Q: Which surface of the target does the binder cover?

A: Mostly a face of beta strands on a beta-lactamase-inhibitor-like PepSY-like domain-containing protein from Niastella yeongjuensis. Every structure and binding effect here is predicted by a model, not measured in a laboratory.

Q: Here is the target: MEEKIADNVQKKFSKNFPGITGEVWATLRNGYEVVFKNGKVQNRVFLTRKGNIKYQISYYTEAELPADVRKRVKSEFFDYNIFCVQEINYNQAKIYLVTLEDKTTWKVLRLDDNEMEVYKEFVKG

And here is the starting nanobody: QVQLVESGGGLVQAGGSLRLSCAASGFTYIDGMMAWYRQAPGKEREWVAAIQLTLGLTKYADSVKGRFTISRDNAKNTVYLQMNSLKPEDTAVYYCYVGSSLGYWGQGTQVTVSA

Modelled complex:
């Protein structure tokens, strides 16, 4: 049985993400979570009870990473493979979490407009 | 507080199979990476497999490719390692790992593969 979502919330979702099908909704204490794929990008969107976007997390691989962000990553980590990317959009701020690997390590970089830093790393062995 | 509990280890003959489980609690999947490591007696801990939980992307150490499969059950916050065609060289304590600023390890589960 499908979970019923308020008509105005669904209408706002469709306006913000036209052409999306197969989205999965979850009701949260103070809003909704919507999970959907848009092309090669997996998305989790968190909505207010009125259907306004609180924030969005997009998941994808190197192929979908904006070229300028990729260039910044490769300028320092040129020998690393870009395994996956999480893009966080909140209040017009954008943060990238870029998971890198080489033969011996995994790293997660955090990037915003101004900075790039190693946020996490762990050993392969 | 993050808690990782491994289970499913045991004694098995070469060529056999085991499925390991790692149940996670108190964990936020912000970066979405979980992994299995193993440590054989007298050796350093080595990475075995990783999964990105949202995209389902997996990566394997060369020594286990084609024999081991990592997977996740979203409803149970549990990661699995299906180990097929086991060899004596796979004998080790297997650890679940969650990458965070500090890194969290489970207590480990023993896998012993007899000839």

With each chain numbered sequentially, how do they meet?

A: The binder's CDR2 lies against target Y59, Y60, F83 and C84, while CDR1's M33 meets target F83 and W106. Binder D31 and K59 form salt bridges with target K120 and E101, respectively. CDR3 reaches target K120 and F122, and framework Y37 and W47 hold the target's tail.

Q: The first step swaps two binder residues, L55M+T58L. What happens?

A: It is computed to be unfavorable, so the start remains the current lead. In CDR2, M55 keeps leucine's contacts with target Y59 and Y60, and position 58 still only grazes target F83. The contacts don't explain the loss.

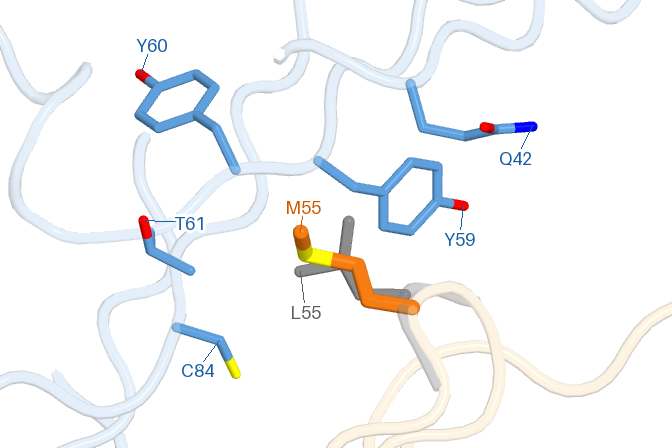
L55M near target Y59 and Y60, with the old side chain gray, the new one orange and target residues blue. Dashes in these pictures mark polar contacts in a single prediction; the description keeps to bonds found in a majority of the models.

Q: What about L55I+S100I+S101D?

A: This is computed to be strongly unfavorable and is dropped. L55 lay against target Y59 and Y60, and both CDR3 serines brushed target K120. The variant has no reliable placement, so its contacts can't be read.

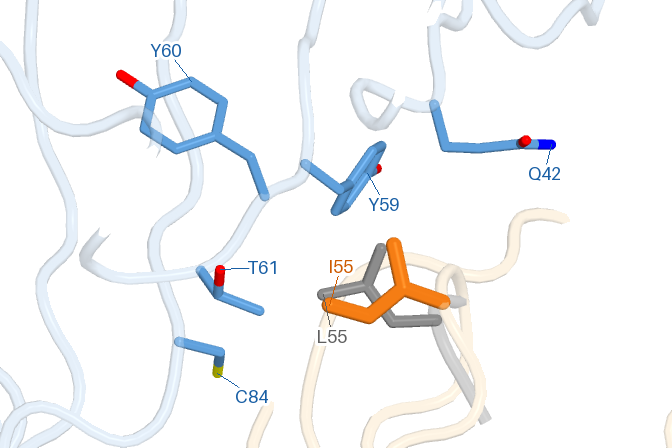
L55I with target Q42, Y59 and Y60.

Q: And G99L?

A: The computed effect is neutral, so glycine stays. This CDR3 position trades a backbone hydrogen bond to target K120 for nonpolar contact with target F122, while binder D31 gains a hydrogen bond to target Y59. Gains and losses may cancel.

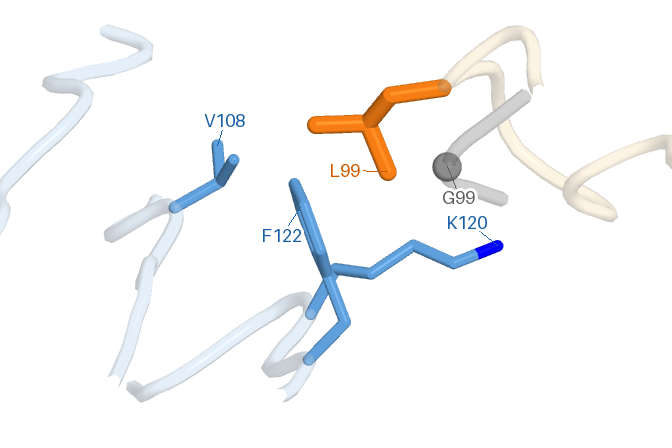
G99L with target K120 and F122.

Q: What does L55I do alone?

A: It is computed to be strongly unfavorable and is discarded. Isoleucine keeps target Y59 but loses Y60, perhaps because branching next to the backbone fits this spot poorly. This swap could also account for the result of L55I+S100I+S101D.

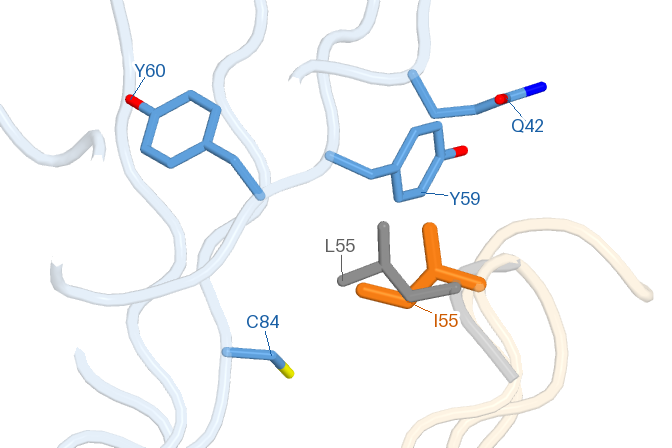
L55I beside target Y59, Y60 and C84.

Q: How does D31N+G32K+G99A fare?

A: The trio is computed to be unfavorable, leaving the lead unchanged. In CDR1, N31 gives up the salt bridge to target K120 and the backbone bond to Q86, instead bonding to target Y59 and resting against Q86. K32 finds no lasting partner, and A99 exchanges its bond to target K120 for contact with F122. Losing the charge pair may matter, but no swap is isolated.

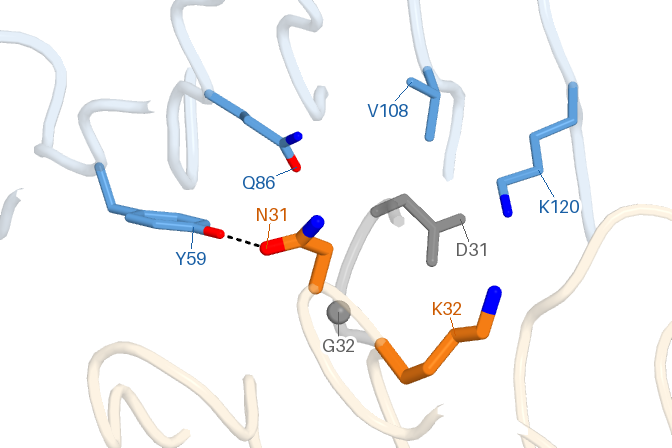
D31N+G32K with target Y59, Q86 and K120.

Q: What comes of M33L+T54V+S101R?

A: Computed to be favorable, it becomes the current lead. L33 keeps target F83 and W106 and adds F122. V54 adds target Q42 to its contact with Y59, R101 forms a backbone hydrogen bond to target K120, and binder A50 now meets target W106. Fuller nonpolar packing against aromatic rings plausibly helps, though the swaps share the credit.

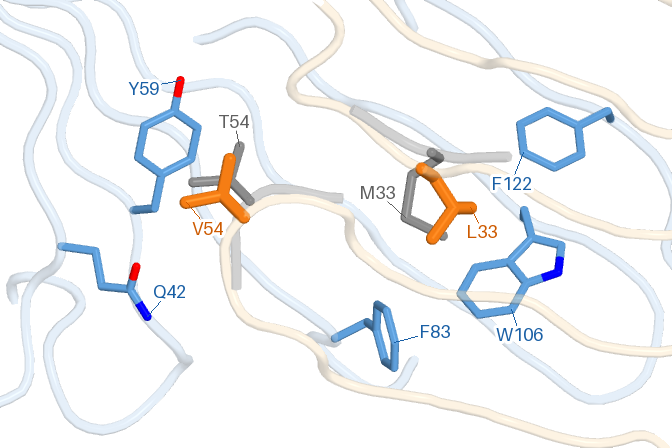
M33L+T54V with target Q42, Y59, F83, W106 and F122.

Q: From there, L33Y+L57G+T58A?

A: That is computed to be strongly unfavorable, so the lead holds. No dependable bound arrangement emerges. Binder L33 and L57 both leaned on target F83, so enlarging one and removing the other's side chain may disrupt that patch.

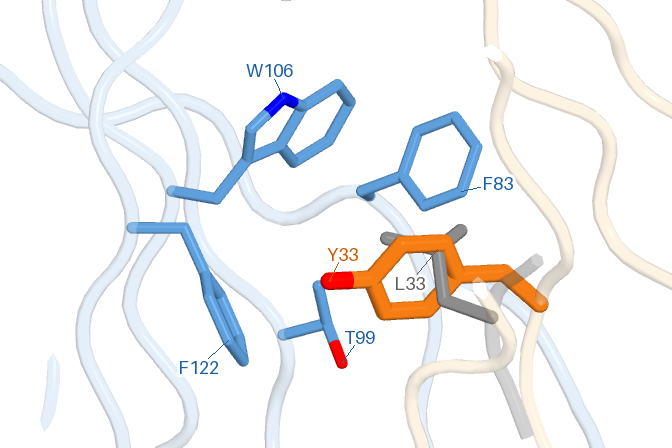
L33Y with target F83, W106 and F122.

Q: What does G32V do?

A: The swap is computed to be favorable and joins the lead. Glycine grazed target Q86, and valine lightly touches both Q86 and Y59. Binder Y29 also gains a backbone hydrogen bond to target Y59. With so little direct contact, valine may act by steadying CDR1.

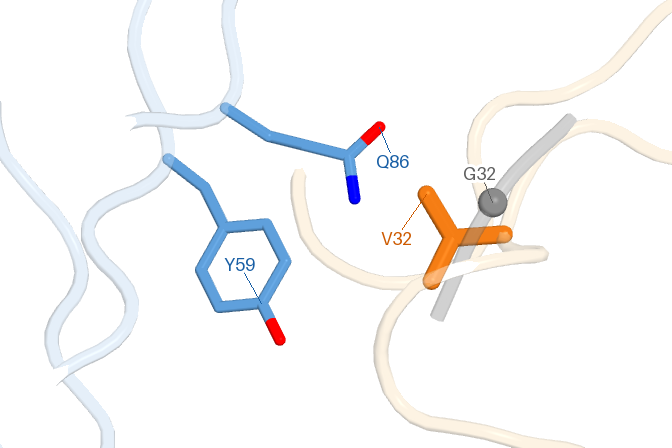
G32V with target Y59 and Q86.

Q: And L33K+G99A?

A: The pair is computed to be strongly unfavorable and is set aside. K33 leaves target F83 to hydrogen-bond with target Q86 and T99, and binder A50 loses target W106. A99 again trades target K120 for F122. The new bonds may not repay putting a charge in an aromatic patch.

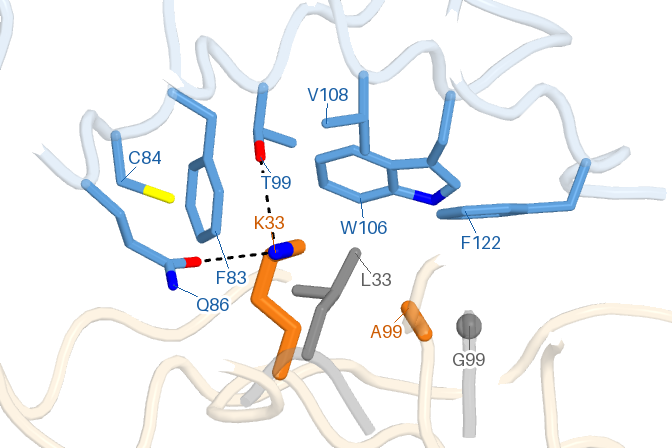
L33K+G99A with target F83, Q86, T99, W106 and F122.

Q: What about G99A alone?

A: This one is computed to be favorable and is carried forward. Alanine's methyl group meets target F122, and although glycine's backbone bond to target K120 goes, binder Y97 now bonds to that lysine. Since the starting lead is the same, this points to L33K as the problem in the previous step.

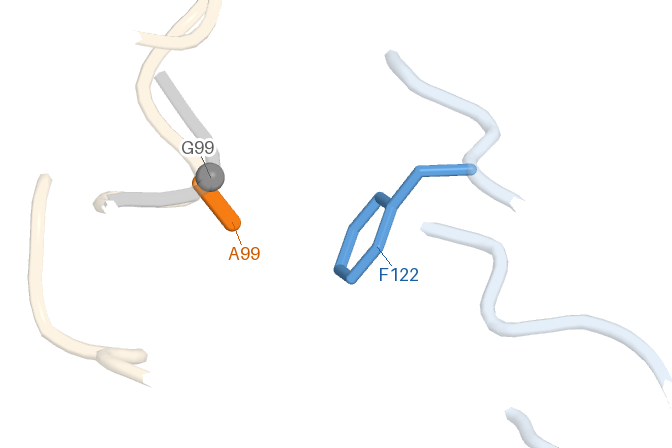
G99A with target F122.

Q: How does V54L+A99T+L102M turn out?

A: It is computed to be strongly unfavorable, and none is kept. L54 retains target Y59 but shifts from Q42 to R44. Binder T99 retains target F122 and bonds to K120, which binder Y97 releases and position 102 still only skims. Binder I30 and V32 lose target Q86 as D31 bonds to it, suggesting that the larger side chains displace CDR1.

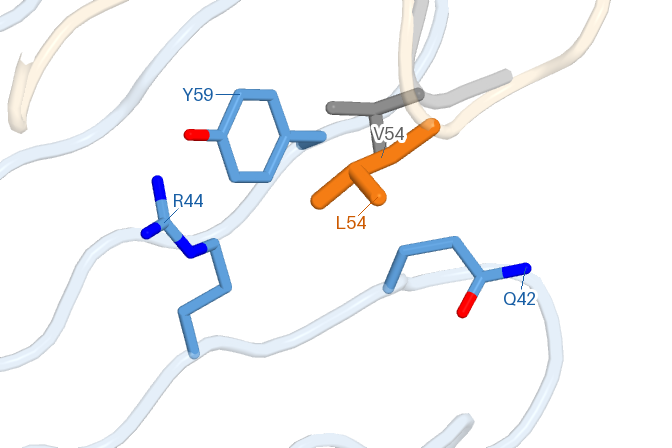
V54L with target Q42, R44 and Y59.

Q: What about L33T+Q52M?

A: These swaps are computed to be strongly unfavorable, so the lead stands. In CDR2, M52 adds target Y59 and F83 to glutamine's contact with C84. However, T33 loses leucine's hold on target F83, W106 and F122, and binder Y97 loses its bond to target K120. Threonine is probably too short and polar for that cluster.

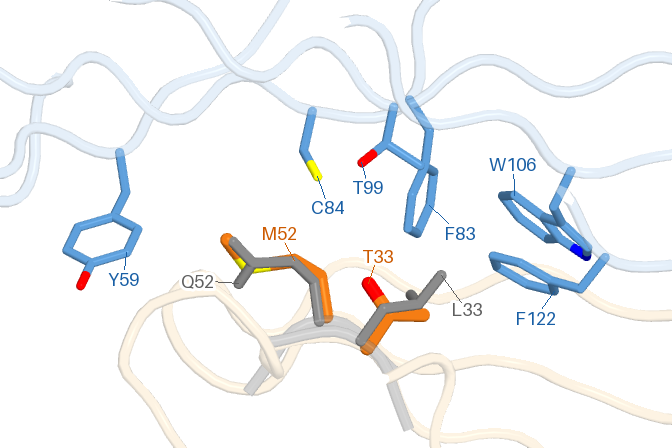
L33T+Q52M with target Y59, F83, C84, W106 and F122.

Q: And Y29D+V54I?

A: Binding is computed to be about unchanged, and the lead stays. In CDR1, D29 loses tyrosine's hydrogen bond to target E33 but gains a salt bridge with target R44 and a bond to target Y55, keeping F46 and Y59. I54 matches valine's contacts. Binder L33 loses target W106 and binder Y97 loses target K120, possibly offsetting the gains.

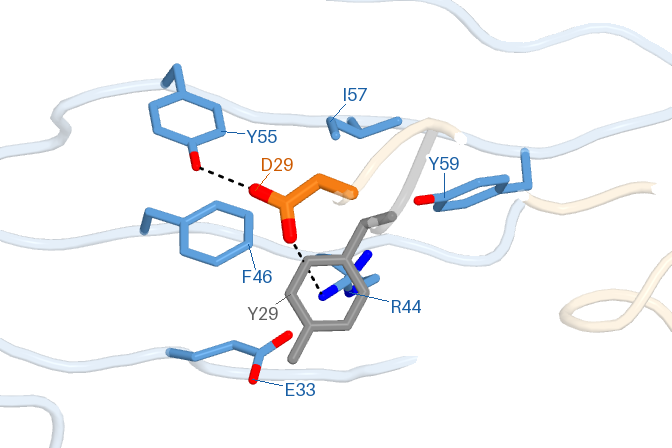
Y29D with target E33, R44, F46, Y55 and Y59.

Q: What happens with L33W+L55K?

A: The combination is computed to be strongly unfavorable and is dropped. The model cannot place it with confidence. Tryptophan may crowd target F83, W106 and F122, while lysine brings a charge where leucine lay against target Q42, Y59 and Y60.

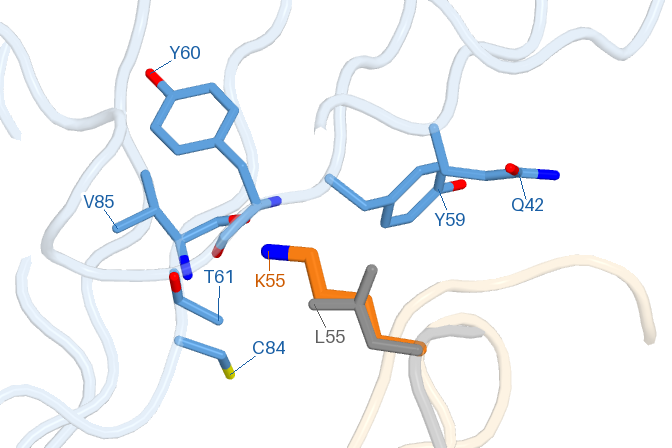
L55K near target Q42, Y59 and Y60, with the variant laid onto the earlier design's pose.

Q: How about T28S+Q52N?

A: This pair is computed to be favorable and becomes the current lead. CDR1 position 28 has no stable target contact either way. The shorter N52 only brushes target F83 and C84, where glutamine rested against C84, and binder L57 loses target T61. These contacts don't account for the gain.

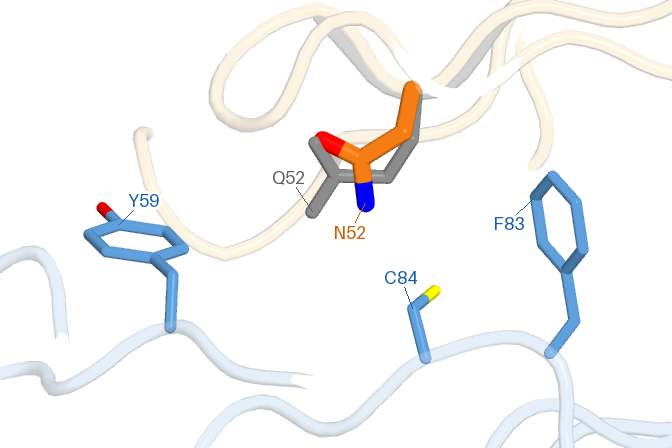
Q52N with target Y59, F83 and C84.

Q: What does Y29L+I30W+L102Y do?

A: It is computed to be unfavorable and is not kept. L29 retains target R44 and F46 and adds Y55 and I57, but loses the hydrogen bonds to target E33 and Y59. W30 keeps target I88 and gains I57, losing L97 and the backbone bond to Q86. Binder Y102 and Y97 lose touch with target K120. The extra packing seems not to replace the hydrogen bonds.

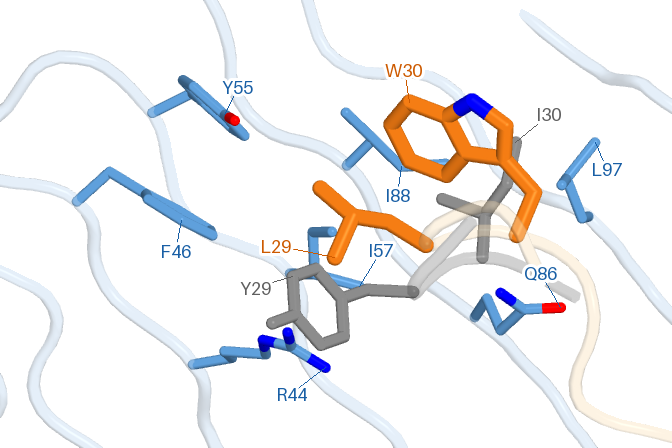
Y29L+I30W with target R44, F46, Y55, I57, Q86 and I88.

Q: And I30V+R101I?

A: The outcome is computed to be unfavorable, so both are dropped. V30 keeps target Q86, I88 and L97 and adds I57. Binder I101 keeps arginine's contact with target Y119 and adds a backbone bond to K120. Binder Y97 loses its bond to that lysine, but the cause of the decline is unclear.

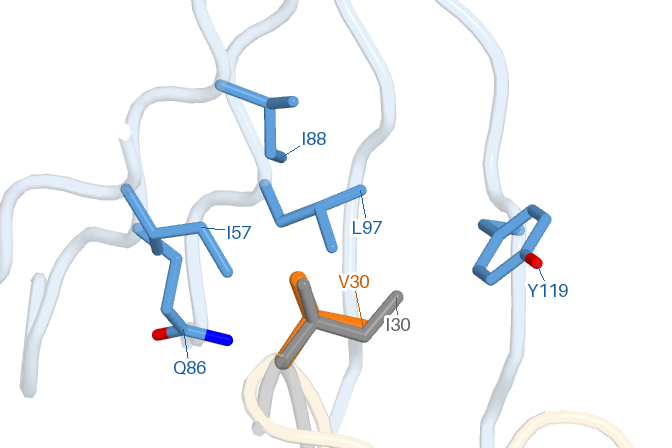
I30V with target I57, Q86, I88 and L97.

Q: What about L102R?

A: It is computed to be neutral, so leucine stays. A glancing contact with target K120 becomes a backbone hydrogen bond, with no evident benefit.

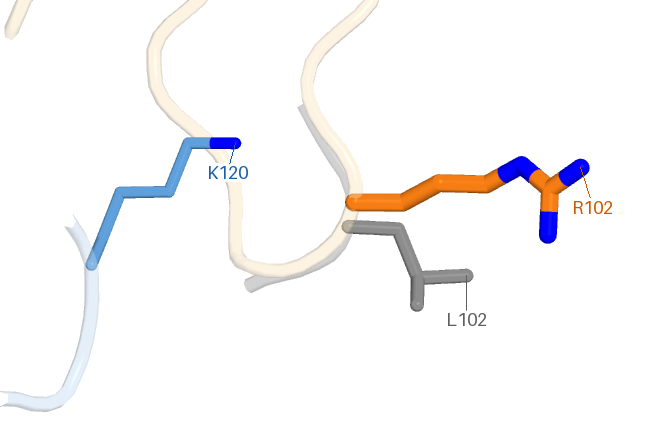
L102R with target K120.

Q: Which design is best overall?

A: The one carrying T28S+G32V+M33L+Q52N+T54V+G99A+S101R, which has a confidently modelled interface and is computed to be far more favorable than the start: QVQLVESGGGLVQAGGSLRLSCAASGFSYIDVLMAWYRQAPGKEREWVAAINLVLGLTKYADSVKGRFTISRDNAKNTVYLQMNSLKPEDTAVYYCYVASRLGYWGQGTQVTVSA

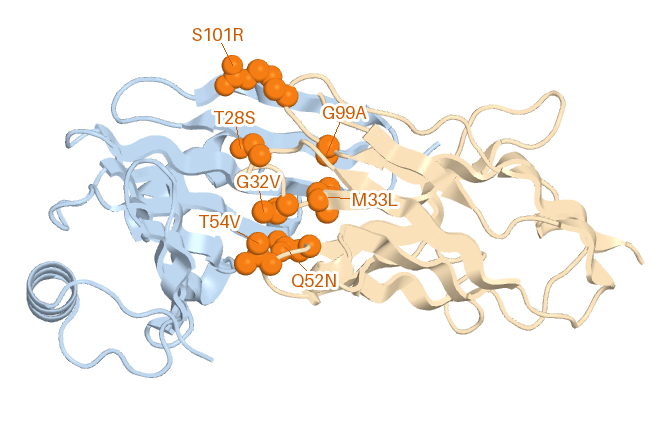
The final complex, target pale blue and binder pale orange, with side chains that differ from the start as orange spheres.

Q: What does this target want from a binder?

A: The predictions favor well-fitted nonpolar side chains against its aromatic residues. Binder L33 meets target F83, W106 and F122, supported by A50 and L57. Binder V54 and L55 cover target Y59, and alanine at 99 suits target F122. In CDR1, valine is preferred to glycine at 32, and I30 lies against target I88 and L97.

Polar contacts surround this packing. Binder Y29 bonds to target E33 and Y59, binder I30 to target Q86, and binder Y97 to target K120. Binder K59 pairs with target E101, while framework Y37 and W47 hold target V123 and K124.

The predictions argue against isoleucine at binder position 55 and lysine at 33. Aromatics or threonine at 33 also look risky, though they appear only in combinations. Extra contacts are not enough when they displace the existing fit.